# Reading a nanobody interface with a SnoaL-like protein

Target, a SnoaL-like domain-containing protein from Flavobacteriaceae: MNKTVKDIVRSFYKTDLIHNTEAFSEYLHPEIELYWNSSFGFNKKDFNDIKAMFHEMALSFETLRCEISHLIAEGDTVTVRHTYFVQTIEAPDKEEPIAHFITIWELKNDKLYKGYQISQQGDNAPESIMSFISK

Starting binder, a nanobody (VHH): QVQLVESGGGLVQPGGSLRLSCAASGFTLSDKYASWVRQAPGEGFEWVSSISSYGTTDDGDSAKGRFTTSRDDAKNTLYLQMSNLQPEDTGVYYCATRETIEYFGLKYSWGQGTQVTVSS

The predicted pose of the binder on its target:
């Protein structure tokens, strides 16, 4: 039962994070730190901050789906290029990209321990979407 | 104090037309992604149409060819021009705006809704 670090990261992003409160202790190290940069600036998120963020997303979105374009590992470090798609409460039959990400995870004891993330806010331009989800 | 107020609903015969208005106060409407959403009794929300801050419209399947969404920036008002209305268009029509806040949360403002009834 040896999961690779890539398997762990893939499993985390395939989990329904806005509806499954048990996922966070399964995948996140209790001392996790996520260093996140976006057009909103820099923010550091700990375990409870990450949990609260997905709870807040659950108030806005009916679904959250991750599309992974690239997943690359070296040792206990994993780089993932991914896009979150959502269905918003006012448009439940329409998926749209909320954000595109590149994240570097360092794992400790088979859990996500340090994250270094950059993101770009999604838009509905088809060429943009296809560029981000292409493998 | 943010407020959206819809008006222009009413009773119409099949094939008729209505123009809905959504007056915004407490913020600049053109800064937001704005939508018309409807709800028939006992059903969930159905997306009707949206207009981006850049003025680009996007229409749901039920609206294509019949409804036109527009915005008057001087009046801070969103409009939905509906034509060839059918009984299936009956419902409460809501105006909604959203903006992305930190880390991909959405902040919504909703109006109270205006009733549209299409019956013979």
């Amino acid at each position: 039962m040896n999961k690779t670090v890539k398997d762990i990261v893939r499993s985390f992003y395939k989990t329904d994070l806005i509806h499954n409160t048990e996922a966070f202790s399964e995948y996140l190290h209790p001392e996790i730190e996520l260093y996140w940069n976006s057009s909103f600036g820099f923010n550091k998120k700990d375990f409870n901050d990450i949990k609260a963020m997905f709870h807040e997303m659950a108030l806005s979105f009916e679904t959250l789906r991750c599309e992974i374009s690239h997943l690359i590992a070296e040792g206990d470090t994993v780089t993932v290029r991914h896009t979150y798609f959502v269905q918003t409460i006012e448009a439940p039959d329409k998926e749209e990209p909320i954000a595109h990400f590149i994240t570097i995870w360092e794992l400790k004891n088979d859990k996500l321990y340090k994250g270094y993330q950059i993101s770009q806010q999604g838009d509905n331009a088809p060429e943009s979407i296809m560029s981000f989800i292409s493998k | 104090q943010v407020q959206l107020v819809e008006s222009g609903g009413g009773l119409v015969q099949p094939g008729g037309s209505l123009r809905l208005s959504c007056a915004a106060s407490g913020f600049t409407l053109s800064d937001k992604y704005a939508s018309w959403v409807r709800q028939a009794p006992g059903e969930g929300f159905e997306w009707v149409s949206s207009i981006s801050s850049y003025g680009t419209t996007d229409d749901g399947d039920s609206a294509k060819g019949r409804f036109t969404t527009s915005r008057d920036d001087a009046k801070n008002t969103l409009y939905l021009q509906m034509s060839n209305l059918q009984p299936e268009d009956t419902g409460v029509y809501y105006c909604a705006t959203r903006e992305t806040i930190e880390y991909f949360g959405l902040k919504y403002s909703w109006g109270q809704g205006t009733q549209v009834t299409v019956s013979s």

## The site

The nanobody met two neighboring regions of the target. Around a protruding loop, the binder's Arg98 formed salt bridges with target Glu90 and Glu96, while binder Asp58 paired with target Lys94. Framework residues Val37, Trp47 and Trp110 lay against that loop, as did Tyr108 of CDR3. The tip of CDR3 reached a largely hydrophobic surface, built from target strands carrying Trp36, Ile98 and Phe101 and bordered by helical residues such as Met53 and Ser60.

Residues are numbered sequentially along each chain, without an antibody numbering scheme. All structures and changes in binding came from computational prediction, not from experiment. Each variant was made from, and compared with, the best design so far, called the incumbent.

## The Glu90 loop and the Trp36 surface

Swapping binder Tyr108 to Ser made a far poorer predicted binder. The tyrosine had rested against target Ile89 and Glu90 and hydrogen-bonded to Glu90. The variant could not be placed reliably on the target. Serine kept a hydroxyl but lacked the ring, so it probably offered too little reach and surface.

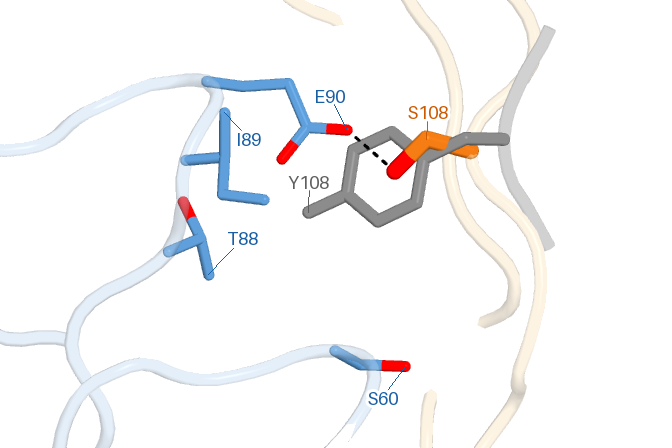
Binder Tyr108 to Ser near target Ser60, Thr88, Ile89 and Glu90, with the old side chain gray, the new one orange and target residues blue. Each close-up shows one of several predicted models, with close polar atoms joined by dashes; the discussion ignores those that don't recur across predictions.

With binder Asp58 to Ile and Glu102 to Tyr, predicted affinity fell, and the binding mode became uncertain. Asp58 had formed a salt bridge with target Lys94, whereas Glu102 had only grazed target Phe40. Losing the charge pair was a plausible cause, but the swaps were not separated.

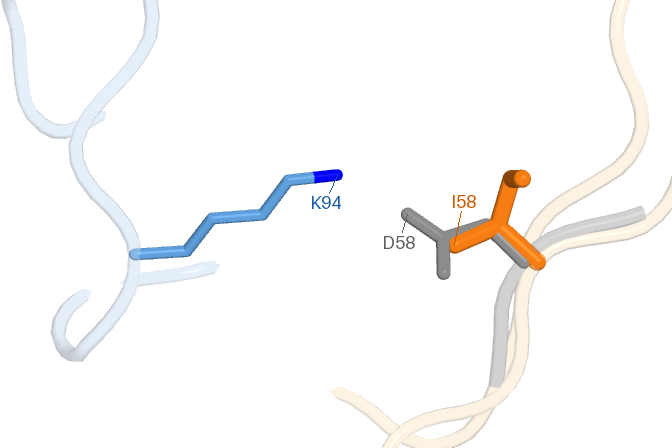
Binder Asp58 to Ile beside target Lys94, with the variant overlaid on the earlier design's pose.

Changing binder Phe104 to Gly was computed to be unfavorable. The ring had nestled among target Trp36, Ile98, Ala99 and Phe101. No dependable complex emerged with glycine, which presumably left this hydrophobic surface uncovered and may also have loosened CDR3.

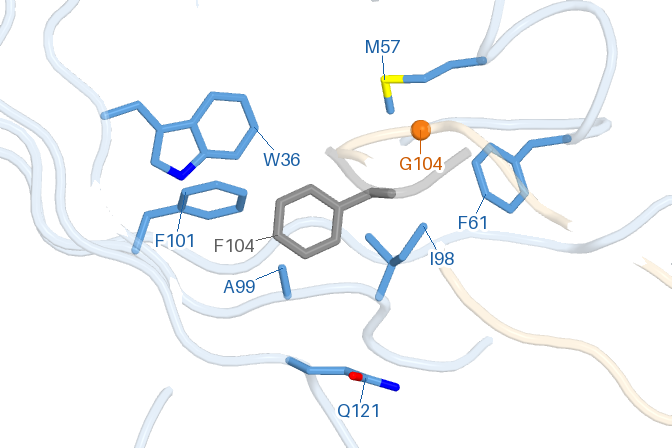
Binder Phe104 to Gly near target Trp36, Ile98, Ala99 and Phe101.

Binder Arg98 to Tyr was predicted to be severely damaging. Arginine had bridged target Glu90 and Glu96, and without it the nanobody found no convincing position. Tyrosine could donate a hydrogen bond, but had no positive charge to offer the carboxylates.

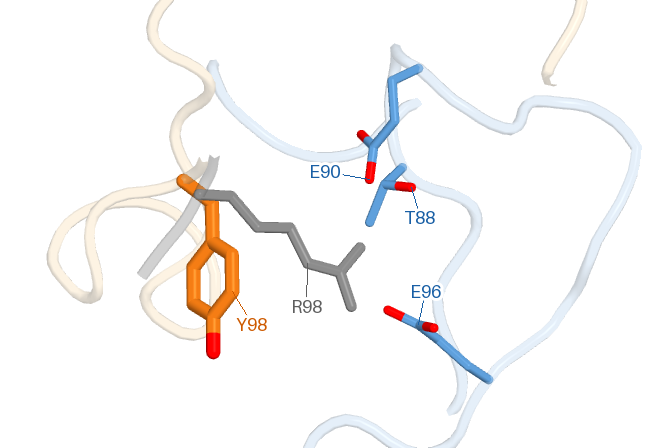
Binder Arg98 to Tyr, overlaid on the earlier pose, near target Thr88, Glu90 and Glu96.

Predicted affinity also dropped steeply with binder Arg98 to Ile, again without a trustworthy pose. Isoleucine could form neither salt bridges nor side-chain hydrogen bonds. That an aromatic and an aliphatic replacement fared alike suggested that the target's glutamates needed a cationic partner.

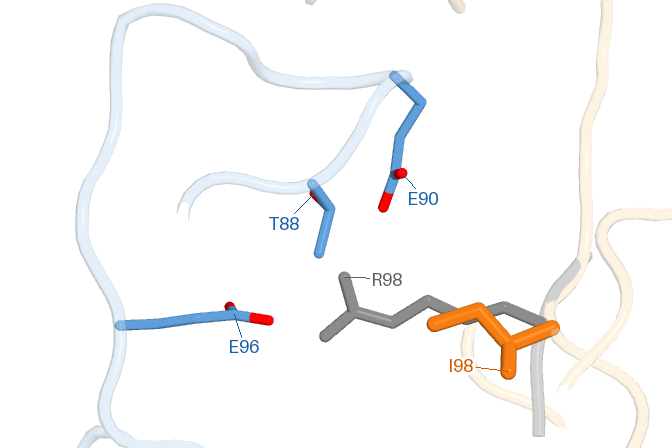
Binder Arg98 to Ile, overlaid on the earlier pose, near target Thr88, Glu90 and Glu96.

## The tip of CDR3

Binder Tyr103 to Trp was predicted to be tolerated, with no clear gain. Tyrosine had touched target Trp36, Asn43, Lys45 and Met53, hydrogen-bonding to Asn43; tryptophan kept only Trp36 and Met53. Binder Thr100 also lost its hold on target Gln121, while binder Tyr54 reached target Asp123. The Asn43 bond thus appeared dispensable.

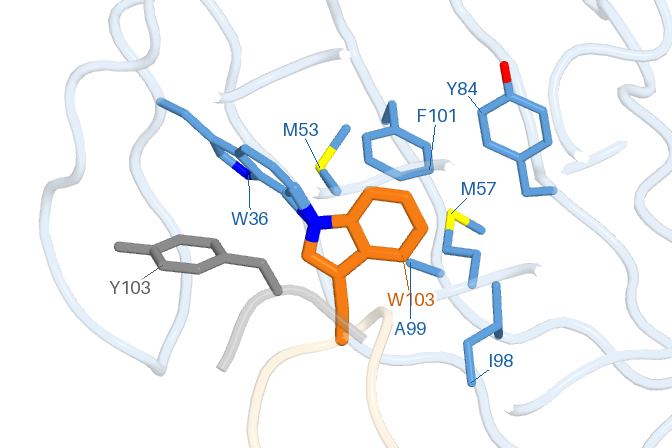
Binder Tyr103 to Trp near target Trp36, Met53, Met57 and Phe101.

Swapping binder Tyr103 to Gln left predicted affinity about level. Glutamine stayed against target Trp36 and hydrogen-bonded to target Ser38, while binder Phe104 picked up target Met53. Position 103 apparently did not need a ring, perhaps because its surroundings offered both polar and nonpolar partners.

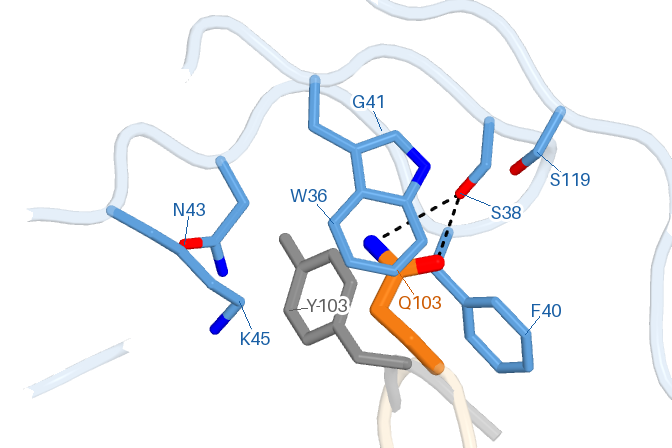
Binder Tyr103 to Gln near target Trp36, Ser38, Asn43 and Lys45.

Combining binder Arg98 to Gln with Leu106 to Asp gave a much poorer predicted binder, whose placement was unresolved. Glutamine removed the charge facing target Glu90 and Glu96. Aspartate put a negative charge where leucine had lain against target Ser60, Phe61 and Thr88. Either could have hurt, and the earlier Arg98 swaps suggested that the first might have sufficed.

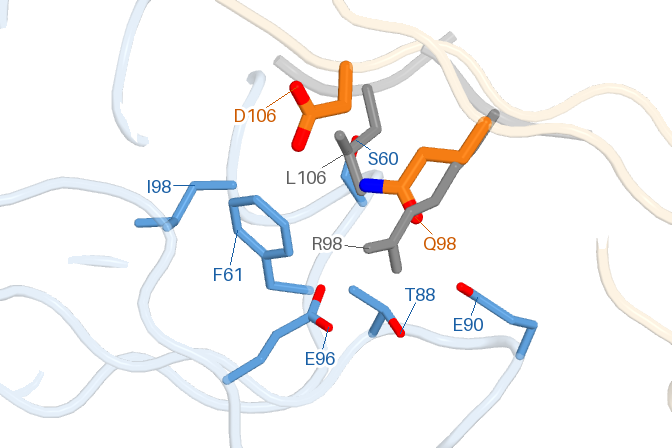
Binder Arg98 to Gln and Leu106 to Asp, overlaid on the earlier pose, near target Ser60, Phe61, Glu90 and Glu96.

Predicted affinity was lower with binder Tyr103 to Leu and Leu106 to Asn, and the new contacts could not be read with confidence. Since position 103 had accepted quite different residues, suspicion fell on the polar asparagine replacing leucine beside target Phe61. That swap was never tested alone, however. The starting design remained the incumbent.

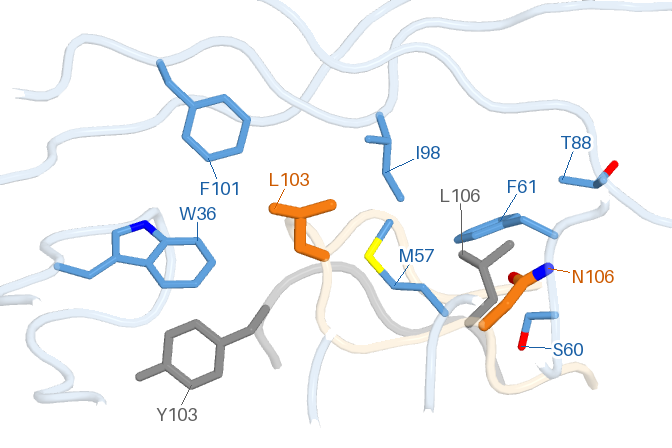
Binder Tyr103 to Leu and Leu106 to Asn near target Trp36, Ser60, Phe61 and Thr88.

Binder Phe104 to Tyr was predicted to be advantageous. The ring kept target Trp36, Ala99 and Phe101, gave up Ile98, and gained Phe40, Ser119 and Gln121, with a hydrogen bond to Ser119. The added hydroxyl seemed to have found a polar partner while the ring still covered hydrophobic surface. This variant became the incumbent.

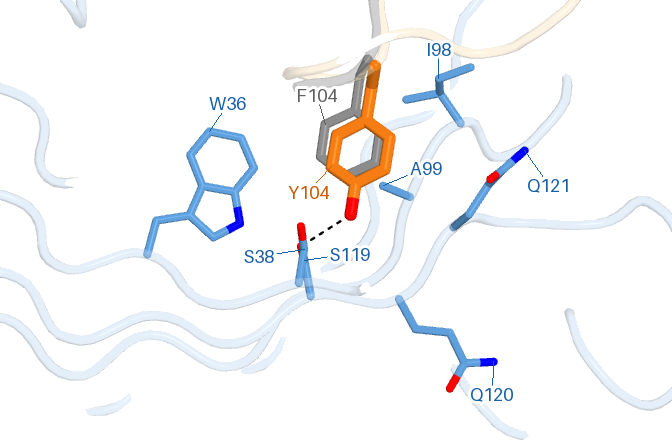
Binder Phe104 to Tyr near target Trp36, Ala99, Ser119 and Gln121.

With binder Tyr104 to Leu and Gly105 to Ile, predicted affinity rose. Leucine gave up the bond to target Ser119 and settled among Trp36, Met57, Ile98 and Phe101. Where glycine had scarcely met target Ser60, isoleucine leaned on the helix at Met53 and Glu56. Binder Tyr103 now reached target Ser119, and binder Leu106 and Tyr108 gained contact with target Ser60, although Leu106 lost Thr88. A better collective fit was a reasonable inference, with neither swap credited alone. Both were carried forward.

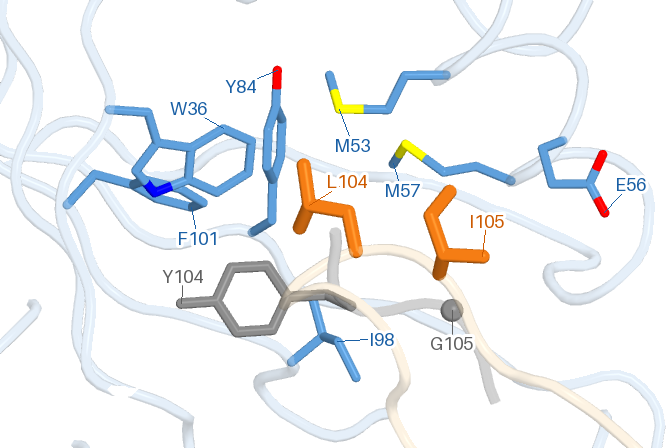
Binder Tyr104 to Leu and Gly105 to Ile near target Trp36, Met53, Glu56, Met57, Ile98 and Phe101.

Binder Thr100 to Gln together with Tyr103 to Ile produced a better predicted binder. In the incumbent, threonine had touched only target Phe40; the longer glutamine hydrogen-bonded to target Gln121 and the backbone of target Ile98. Isoleucine kept most of the tyrosine's current neighbors, including target Trp36, Ser38 and Phe40, and added Phe101, but lost Ala99 and a bond to the Gln121 backbone. Binder Ile105 slipped off target Met53. The new bonds or the altered packing might have explained the gain, and the pair entered the incumbent together.

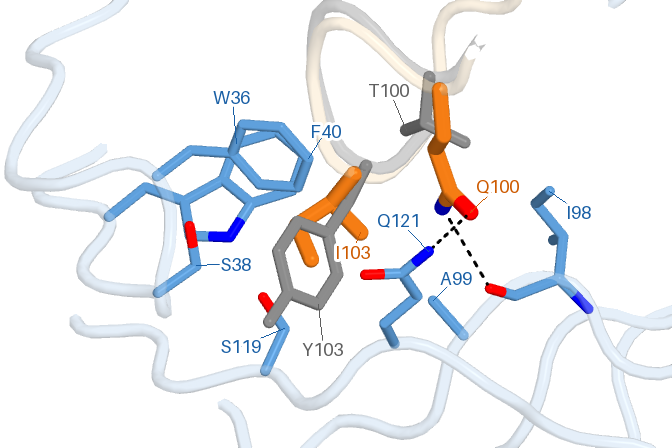
Binder Thr100 to Gln and Tyr103 to Ile near target Trp36, Phe40, Ile98 and Gln121.

## The hydrophobic pocket and the surroundings of Glu90

Binder Leu104 to Thr with Tyr108 to Asn was computed to be highly unfavorable, leaving no credible pose. Leucine had by then occupied a pocket lined by target Trp36, Met53, Met57, Tyr84, Ile98 and Phe101, while Tyr108 spanned target Ser60, Ile89 and Glu90. Both replacements were smaller and more polar, so both sites may have lost packing.

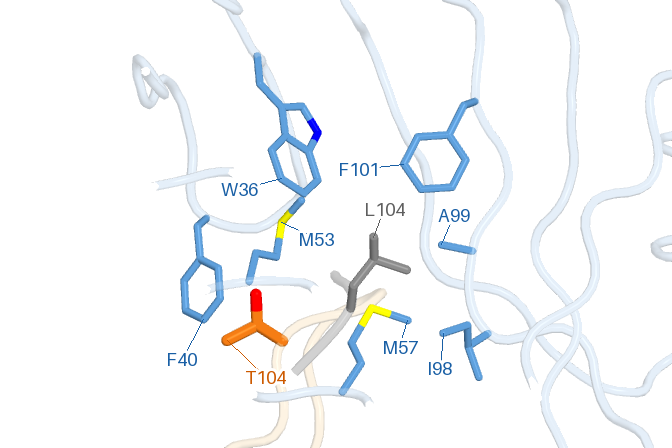
Binder Leu104 to Thr near target Trp36, Met53, Met57, Ile98 and Phe101.

Predicted affinity fell sharply with binder Tyr33 to Asn and Ser35 to Asp, both in CDR1. Tyr33 had brushed target Glu90 and Lys94, and Ser35 only Glu90. Asparagine made no lasting contact, while aspartate put a negative charge close to Glu90. Binder Arg98 and Leu106 lost hydrogen bonds to target Thr88 and Ser60 respectively, and binder Tyr108 left target Ile89. Repulsion was a likely contributor, though the swaps were not separated.

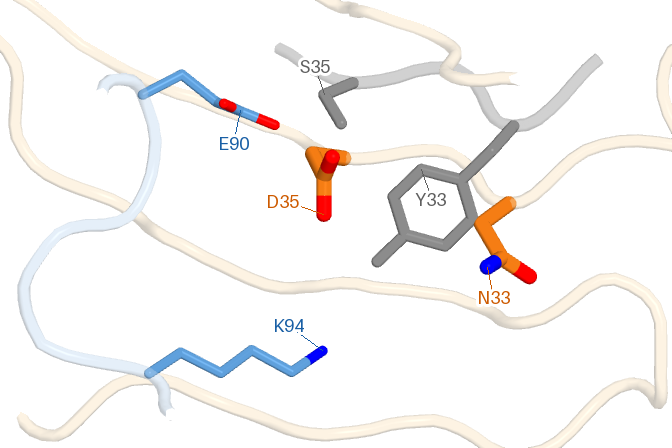
Binder Tyr33 to Asn and Ser35 to Asp near target Glu90 and Lys94.

On its own, binder Tyr108 to Leu made predicted affinity much lower. Leucine still touched target Ser60 and Ile89, but lost both the packing and the hydrogen bond with Glu90. Bonds from binder Arg98 to target Thr88 and from binder Gln100 to the target Ile98 backbone also disappeared. Hydrophobic bulk alone seemed insufficient here.

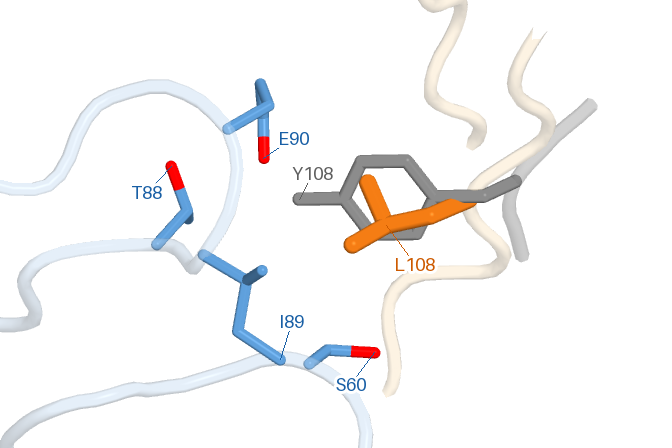
Binder Tyr108 to Leu near target Ser60, Thr88, Ile89 and Glu90.

Binder Glu102 to Phe with Tyr108 to Trp was predicted to be very damaging. Phenylalanine turned slight contacts with target Phe40 and Lys45 into a broader patch including Trp36 and Asn43. Tryptophan touched target Thr88 and Glu90, but lost Ser60, Ile89 and the hydrogen bond. Binder Arg98 lost its Glu90 salt bridge and Thr88 bond, and binder Gln100 its bond to the target backbone. The larger ring may have disturbed this network, although Phe102 could not be cleared of blame.

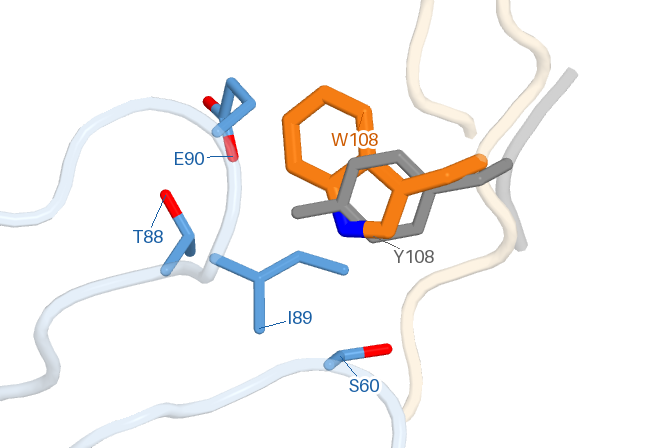
Binder Tyr108 to Trp near target Ser60, Thr88, Ile89 and Glu90.

## The Gln121 edge

Binder Gln100 to Phe with Ile103 to Thr was computed to be roughly neutral. Phenylalanine exchanged glutamine's hydrogen bonds for contact with target Phe40 and Ile98. Threonine stayed against target Trp36 and Phe101, bonded to Ser38, and reached Gln121 through its backbone. Binder Leu106 lost its backbone bond to target Ser60. Gains and losses may have balanced, and the incumbent stayed.

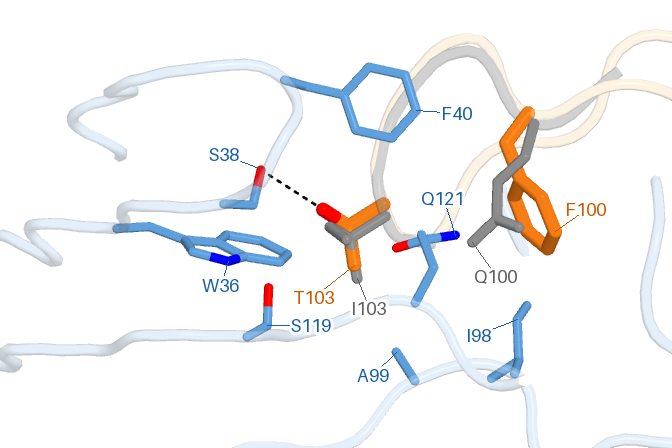
Binder Gln100 to Phe and Ile103 to Thr near target Trp36, Ser38, Phe40, Ile98 and Gln121.

Predicted affinity hardly moved with binder Tyr33 to His and Gln100 to Phe. Histidine remained marginal, just reaching target Glu90, and phenylalanine lay against target Phe40, Ile98 and Gln121. Binder Ile103 lost packing with target Phe101 and Gln121 but gained a backbone bond to the latter. Glutamine's hydrogen bonds again looked replaceable, and neither swap was kept.

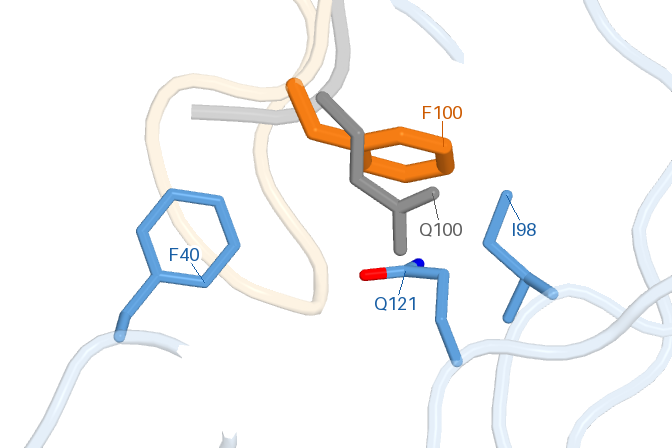
Binder Gln100 to Phe near target Phe40, Ile98 and Gln121.

## What the target wants

The best design carried Gln100, Ile103, Leu104 and Ile105. It was a far better predicted binder than the start, with a confidently modelled interface.

Final sequence: QVQLVESGGGLVQPGGSLRLSCAASGFTLSDKYASWVRQAPGEGFEWVSSISSYGTTDDGDSAKGRFTTSRDDAKNTLYLQMSNLQPEDTGVYYCATREQIEILILKYSWGQGTQVTVSS

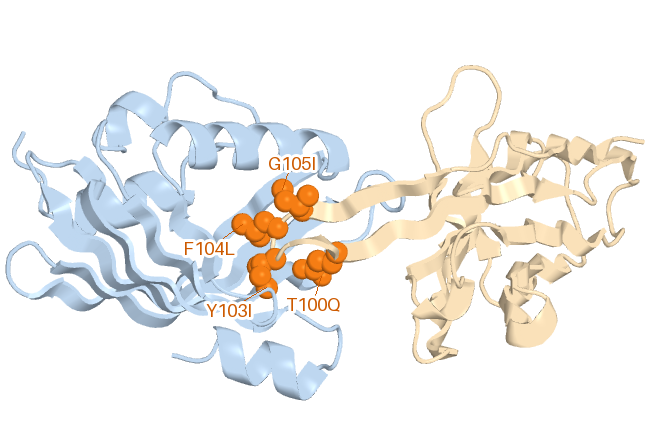
The whole final complex, with the target pale blue, the binder pale orange and side chains that differ from the start as orange spheres.

At the target's Glu90 loop, the predictions favored binder Arg98 for its charge and Tyr108 for, apparently, its combination of a ring and a well-placed hydroxyl. Every variant altering either fared much worse. Binder Asp58 opposite target Lys94 also seemed worth keeping, on weaker evidence.

Near target Trp36 and Phe101, they favored a substantial, mostly hydrophobic side chain at binder position 104, best as leucine accompanied by Ile105 against the helix. Leu106 suited target Phe61, although its replacements came only in pairs. Binder positions 100 and 103 were more permissive, accepting polar or nonpolar residues that could hydrogen-bond or pack near target Ser38, Phe40 and Gln121.

The predictions argued against removing the charge at binder position 98, replacing Tyr108 or leaving position 104 without a side chain. Less directly, they disfavored polar residues at 106 and a new negative charge beside target Glu90.